Scientist: The starting design is an antibody Fv against a DUF3168 domain-containing protein from the Terrabacteria group.

Target: MILDDIKSFIVQNALADESVIKYDYDSAKGEDLLLLTLCDNIPCDLAMRSRVRITVKFSDLKLTRDTCFALYNLLFPEDNFQKAIVVNGKTMHIKLNQGPYFADKDPSKRHGYVLDITVTYNR

Starting VH and VL: VH: EVHLQQSGPELVKPGASVKMSCKTSGYTFELYSMHWMKQSHGKSLEWIGGIFPYNGEITYNQKFKVRATLTVGRSSSTAYMDLRSLTSEDSAVYYCVRAFGLDIGIFDVWGAGTTVTVSS VL: DIVLTQSPGSLTVSLGQRATISCRASESLYSGFFNELHWYQQKPGQSPKLLIYRASTLAFGIPARFNGSGSGTDFALTINPVEADDVATYFCQQGSKSPATFGGGTKLEIK

Here is the predicted structure of the unmutated complex.
């Protein structure tokens, strides 16, 4: 599953512990959260194209912003908005859709930063 | 809860080998590298090396590479260190440590240590 | 190997005072958009405990009276106010280049 590979990349780059990384649904009770949402998943010949929204909501606002921007800079160094990365032997082609951006309309009043990407990979 | 359970103390003679274990629980073993540290009595810590359980990739401190061997048992979520050709200078506490991030990473969870005593 | 020099080697303070421990690196620890300098507390008879990572980020469950600062080659750990539970040896550690290296430690005592 592509979200498992993105989670591995995040943990392996020391951006968030696995305990705060959740898929698709925000079940946190104000605790630190890094949410991976699979927004679209399209098979294309020998590849899959997945749209993934990464939402960071930590109690520390500076850490929230710094974590999201660190992830952006790892994926898109020098603002190259398209990059191939390798995680656990799997090559993934990452394209920036939008972000990082501040999301202040969370019903829980927790502030977040969002990074929206498209991932293309073979299976 | 993340927990690292290290094997008990070892009393050995010079020239012997020792194999220590570090059984883990409370986290996904394959997501984090496991590292080993040496601390001689009253001294600072020395990094021995680290192993990434997902693929078995190992990085050694060159000081220890000849005498230390790091392995993992993925099905048992256990890390091992074999230390060979022991001398009195190897008498120390040896820690297993979970690292957050690859290569060196951030050492966020420590075992209680295995005391090794090398006596003549 | 990167050498970390801690000062002072030992420090005695009164309860409620500020303690400052410095760590100087032989080369810059800035790597991959972070200063890879980490601080650990080791109480007598215990294993080390992560306090602060990447120069200034508090580890989970660490009280805010611990503070990390600095960048590049010069870093500091500040404890304010010092409490009785803080009697320990403090180590800095770099994760910028292999092999990982530790400072010599600073022993904190209470008057």
């Amino acid at each position: 599953m592509i979200l498992d590979d993105i989670k591995s990349f995040i943990v392996q780059n020391a951006l968030a512990d696995e305990s705060v990384i959740k898929y698709d649904y925000d079940s946190a009770k104000g605790e630190d959260l890094l949410l991976l949402t699979l927004c679209d998943n399209i098979p294309c010949d020998l590849a899959m194209r997945s749209r993934v929204r990464i939402t960071v909501k930590f109690s520390d606002l500076k850490l929230t912003r710094d974590t999201c921007f660190a992830l952006y800079n790892l994926l898109f160094p020098e603002d190259n908005f398209q990059k191939a990365i390798v995680v656990n032997g799997k090559t993934m082609h990452i394209k920036l859709n939008q972000g990082p951006y501040f999301a202040d309309k969370d019903p829980s009043k927790r502030h977040g930063y969002v990074l929206d990407i498209t991932v293309t990979y073979n299976r | 809860e993340v927990h690292l359970q290290q094997s008990g103390p070892e009393l050995v003679k010079p020239g012997a080998s020792v194999k220590m274990s570090c059984k883990t629980s409370g986290y996904t073993f394959e997501l984090y590298s496991m590292h080993w540290m040496k601390q001689s009595h009253g001294k600072s810590l020395e990094w021995i090396g680290g192993i990434f359980p997902y693929n078995g990739e190992i990085t050694y401190n060159q000081k220890f590479k000849v005498r230390a061997t790091l392995t993992v048992g993925r099905s048992s979520s256990t890390a091992y260190m074999d230390l060979r050709s022991l001398t009195s200078e190897d008498s120390a506490v040896y820690y297993c440590v979970r690292a957050f991030g690859l290569d060196i990473g951030i050492f966020d969870v420590w075992g209680a240590g295995t005391t090794v005593t090398v006596s003549s | 190997d990167i050498v970390l020099t801690q000062s002072p080697g030992s420090l005695t303070v009164s309860l409620g005072q500020r303690a400052t421990i410095s760590c100087r690196a032989s080369e810059s620890l800035y790597s991959g958009f972070f200063n890879e300098l980490h601080w650990y507390q080791q109480k007598p008879g215990q294993s080390p405990k992560l306090l602060i990572y990447r120069a200034s980020t508090l580890a989970f469950g660490i009280p805010a009276r611990f503070n990390g600062s600095g960048s590049g080659t010069d870093f500091a750990l500040t404890i304010n106010p010092v409490e009785a539970d803080d009697v320990a040896t403090y180590f800095c550690q770099q994760g910028s280049k292999s092999p990982a290296t530790f400072g010599g430690g600073t022993k904190l005592e209470i008057k």

With each chain numbered sequentially, how does it sit?

Colleague: VH grips the target from S8 to E18, with VH R98 forming a salt bridge to D17. VL reaches target N13 to L15 and helical residues L63, A70 and N73. All structures and binding changes here are computed, not measured in a lab.

Scientist: What about VH T28K + VH F52Q + VL R54M? T28 hydrogen-bonds to target E18, F52 touches Q12, and R54 bonds to the N13 and A14 backbone.

Colleague: It underperforms badly in silico against the start, our reference. No reliable pose emerges. Methionine cannot supply arginine's hydrogen bonds, but any of the three could be responsible.

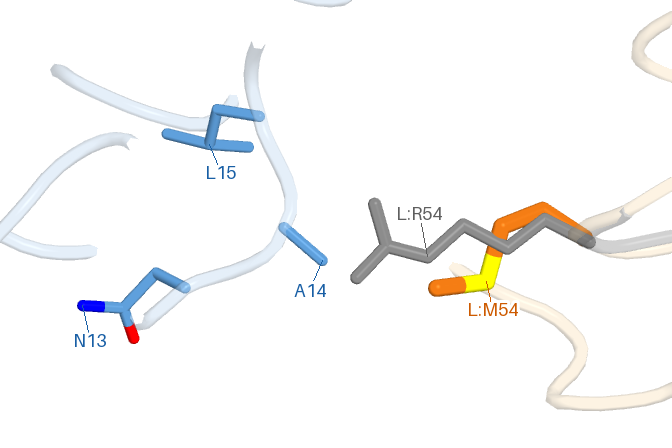
VL R54M overlaid on the reference pose near target N13, A14 and L15, with the old side chain gray, the new orange and the target blue. The close-ups each come from a single predicted structure, whose polar contacts are dashed; the discussion ignores those that don't recur across predictions.

Scientist: And VH L31W? The leucine rests against target S8 and E18.

Colleague: This is expected to be a much weaker binder. Its placement is uncertain, so contacts cannot explain why.

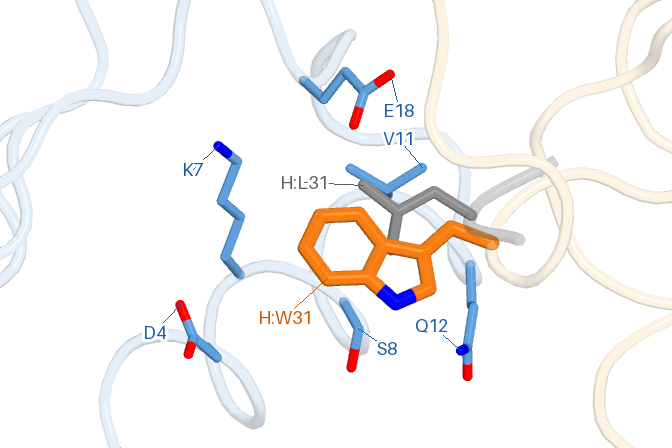
VH L31W near target D4, K7, S8, V11, Q12 and E18.

Scientist: Take VH L31M + VH Y32W + VL R54A. Alongside L31 and R54, this changes Y32, which touches target V11 and hydrogen-bonds to D17 and E18.

Colleague: The mutant heavily underperforms in silico and has no dependable pose. Losing the tyrosine hydroxyl and the arginine may strip away polar anchors.

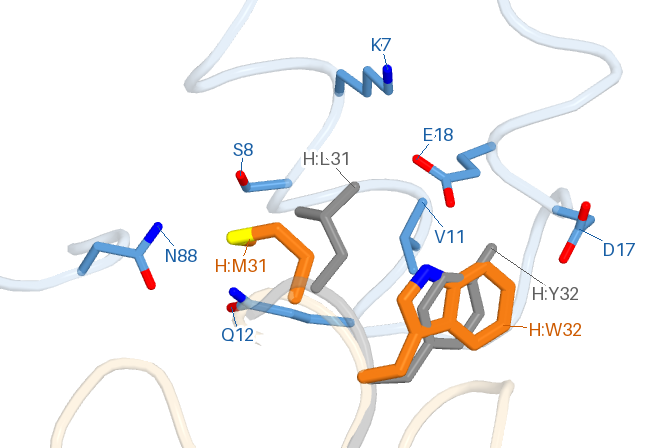
VH L31M + VH Y32W overlaid on the reference pose near target K7, S8, V11, Q12, D17, E18 and N88.

Scientist: How about VH Y27F + VH L102Q + VL F34I? Y27 grazes target E18, L102 lies against Q12 with a backbone-to-backbone bond, and F34 covers L15 and A70.

Colleague: A far weaker binder is expected, with its position unresolved. Reduced nonpolar coverage is one possible cause.

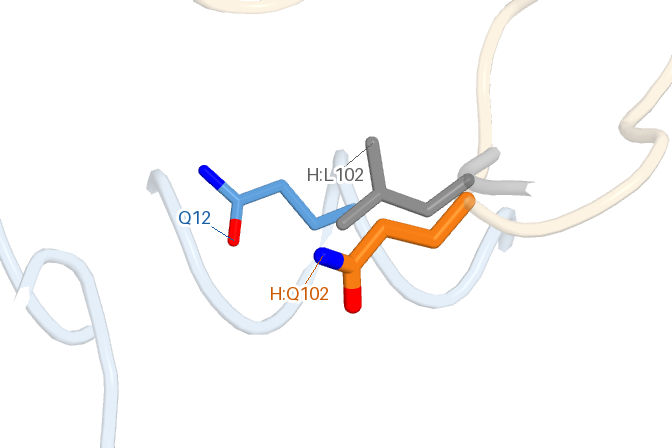
VH L102Q beside target Q12.

Scientist: What does VH F100L do? That CDR-H3 ring meets target A14 and A16.

Colleague: It outperforms the start in silico and becomes the reference. Leucine keeps both alanine contacts and adds target V11, suggesting that a smaller, branched side chain fits this nonpolar patch better.

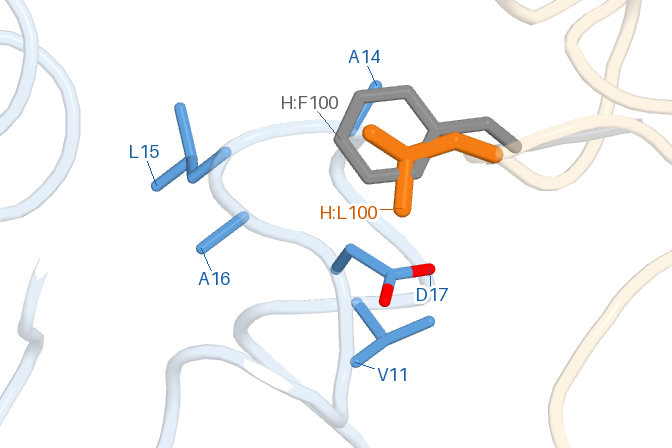
VH F100L near target V11, A14, L15, A16 and D17.

Scientist: Consider VH L31W + VH L102Y + VL T57F. L31 now touches target S8, V11 and E18, L102 meets Q12, and T57 meets L63.

Colleague: This is expected to be a stronger binder, and all three carry into the new reference. W31 adds target K7, F57 adds D60 and K62, and Y102 keeps the Q12 contacts. The rings probably cover more surface, including the lysines' hydrocarbon stems. Since W31 alone fared poorly in the starting design, its effect seems to depend on accompanying replacements.

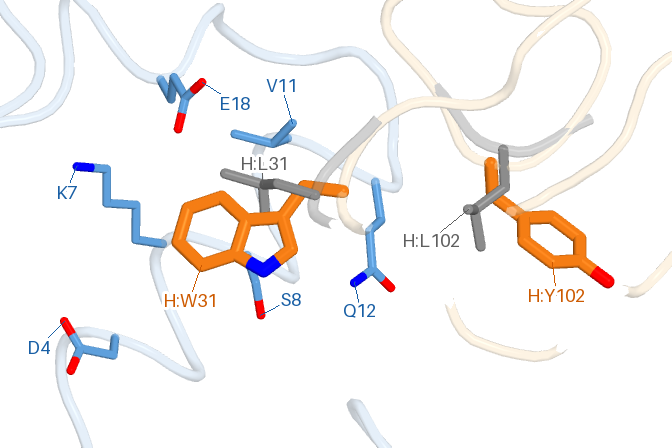
VH L31W + VH L102Y near target D4, K7, S8, V11, Q12 and E18.

Scientist: And VH T28V? The threonine bonds to target E18 through both backbone and side chain.

Colleague: In silico it underperforms by a wide margin, without a trustworthy pose. Valine has nearly the same shape but no hydroxyl, so that short-reach hydrogen bond probably matters.

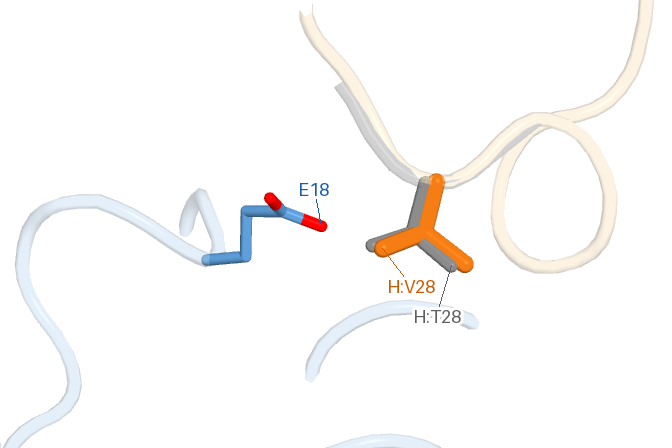
VH T28V beside target E18.

Scientist: What about VH W31I + VH Y32L + VH L100A? Between them, the old residues cover target K7, S8, V11, A14 and A16 to E18.

Colleague: Expect a much weaker binder, with no settled placement. All three side chains shrink, plausibly leaving gaps around target V11, and the tyrosine's hydrogen-bonding group disappears.

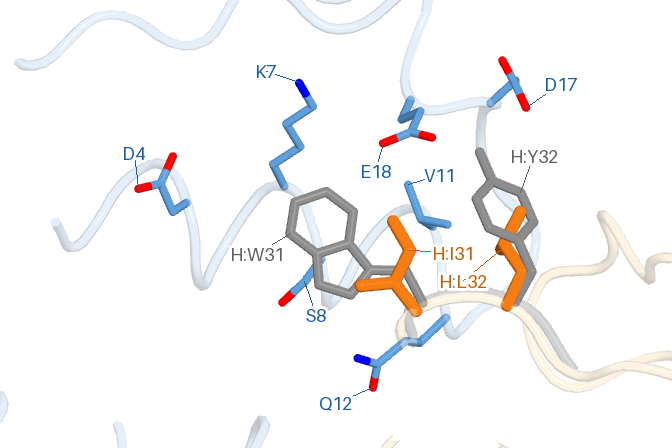
VH W31I + VH Y32L overlaid on the reference pose near target D4, K7, S8, V11, Q12, D17 and E18.

Scientist: How does VH Y54K + VH N55D + VH Y102L fare? Y54 touches target N88 and bonds to its backbone, N55 has no lasting contact, and Y102 meets Q12.

Colleague: It underperforms sharply in silico. Yet K54 still touches and hydrogen-bonds to N88, D55 stays clear, and L102 keeps the Q12 contacts. VL F57 loses target K62, but the contacts hardly explain so large a drop.

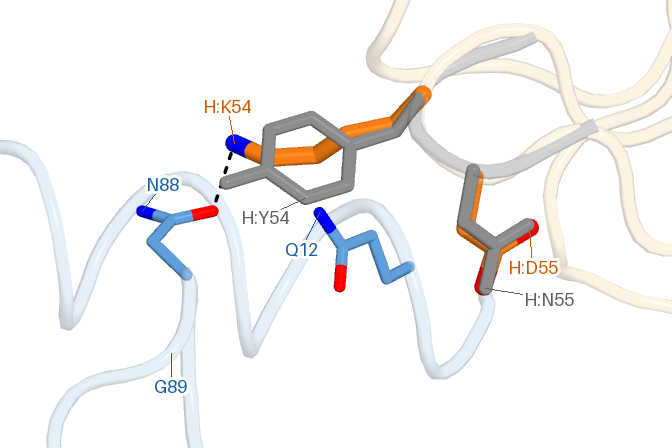
VH Y54K + VH N55D near target Q12, N88 and G89.

Scientist: And VH Y27K, where the tyrosine only brushes target E18?

Colleague: It is expected to be a far weaker binder, and the pose is uncertain. So slight a contact does not explain that; the tyrosine may instead support the shape of CDR-H1.

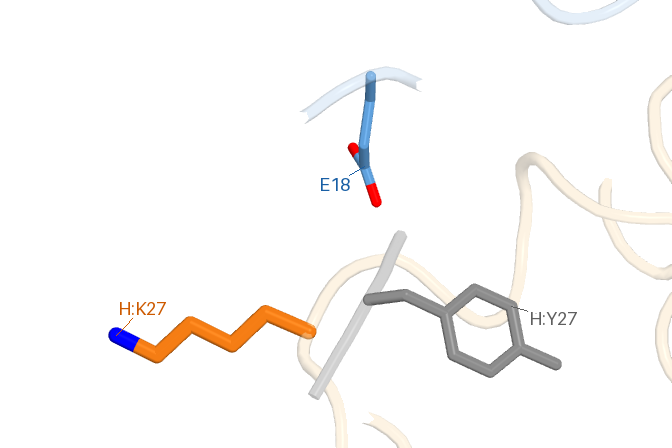
VH Y27K overlaid on the reference pose beside target E18.

Scientist: Take VH Y54F + VH G101D + VL R54D. Y54 meets target N88, G101 bonds backbone to backbone with V11, and R54 with its side chain reaches the A14 backbone.

Colleague: This one underperforms severely in silico and cannot be placed reliably. Aspartate might crowd the glycine site, and two added acids may be unwelcome near target D17 and E18.

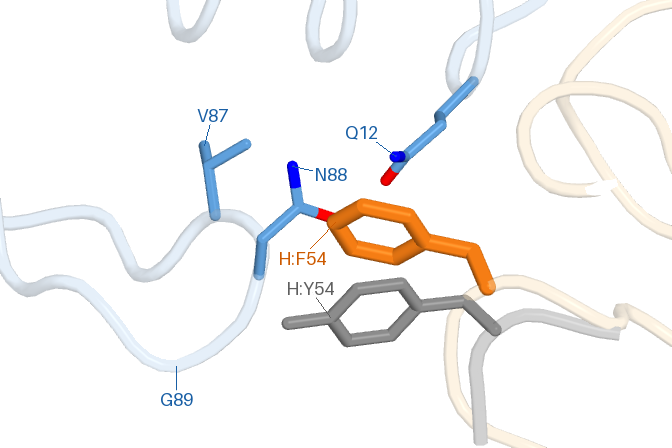
VH Y54F overlaid on the reference pose near target Q12, V87, N88 and G89.

Scientist: What of VH Y54G + VH E57D + VH D108S? Y54 contacts target N88, E57 has no persistent partner, and D108 sits near D17.

Colleague: A stronger binder is expected, making this the reference. None of the new residues steadily touches the target, but VH Y32 gains contact with D17 and another hydrogen bond to E18. Removing repulsion between D108 and D17 may help, though no mutant isolates it. The N88 contact appears dispensable.

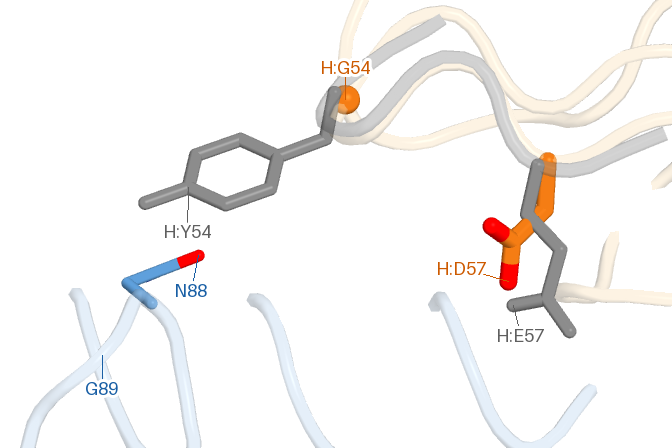
VH Y54G + VH E57D near target N88 and G89.

Scientist: And VH W31Y + VH Y102L + VL F57T? W31 spans target K7, S8, V11 and E18, Y102 meets Q12, and F57 covers K62 and L63.

Colleague: In silico, it greatly underperforms the reference. Y31 misses V11, T57 only skims L63, and VH Y32 loses a hydrogen bond to E18, while L102 retains the Q12 contacts. The smaller side chains probably cover too little surface.

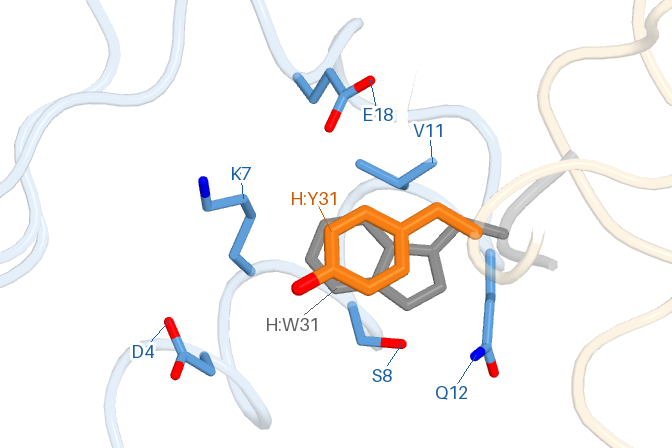
VH W31Y near target D4, K7, S8, V11, Q12 and E18.

Scientist: What about VH T28R + VH W31I + VL Y53I? T28 bonds to target E18, W31 lies along the helix from K7 to V11, and framework residue Y53 touches L63.

Colleague: It is expected to be a much weaker binder, lacking a credible pose. Losing a well-placed hydroxyl and two rings could each contribute.

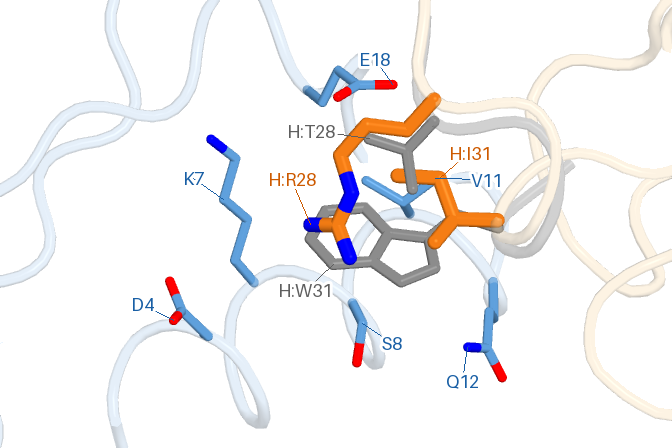
VH W31I + VH T28R overlaid on the reference pose near target D4, K7, S8, V11, Q12 and E18.

Scientist: Which design is best overall?

Colleague: The one carrying VH L31W + VH Y54G + VH E57D + VH F100L + VH L102Y + VH D108S + VL T57F. It far outperforms the start in silico, with a confidently modelled interface.

Its sequences are: VH: EVHLQQSGPELVKPGASVKMSCKTSGYTFEWYSMHWMKQSHGKSLEWIGGIFPGNGDITYNQKFKVRATLTVGRSSSTAYMDLRSLTSEDSAVYYCVRALGYDIGIFSVWGAGTTVTVSS VL: DIVLTQSPGSLTVSLGQRATISCRASESLYSGFFNELHWYQQKPGQSPKLLIYRASFLAFGIPARFNGSGSGTDFALTINPVEADDVATYFCQQGSKSPATFGGGTKLEIK

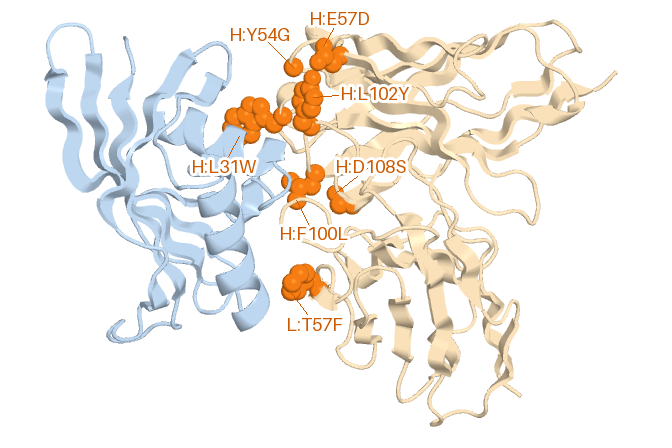
The final complex, with the target pale blue, the binder pale orange and side chains that differ from the start as orange spheres.

Scientist: So what does this target want from a binder?

Colleague: The predictions favor hydrogen-bonding and positive partners for target D17 and E18: VH T28, Y32 and R98. They favor leucine at VH 100 over target V11, A14 and A16, with the backbones of VH G101 and Y102 bonding to V11 and Q12. VL R54 supplies another bond to the target's A14 backbone.

Around that core, they favor aromatic rings: VH W31, F52 and Y102 on the first helix, and VL F33, F34, Y53 and F57 across target K62 to A70. Evidence for those rings comes from combined replacements or contacts alone, and tryptophan at VH 31 depends on context. The predictions argue against removing the VH T28 hydroxyl or putting lysine at VH 27 and, more tentatively, against shrinking the rings at VH 31, 32 and 102 or placing acids near target D17.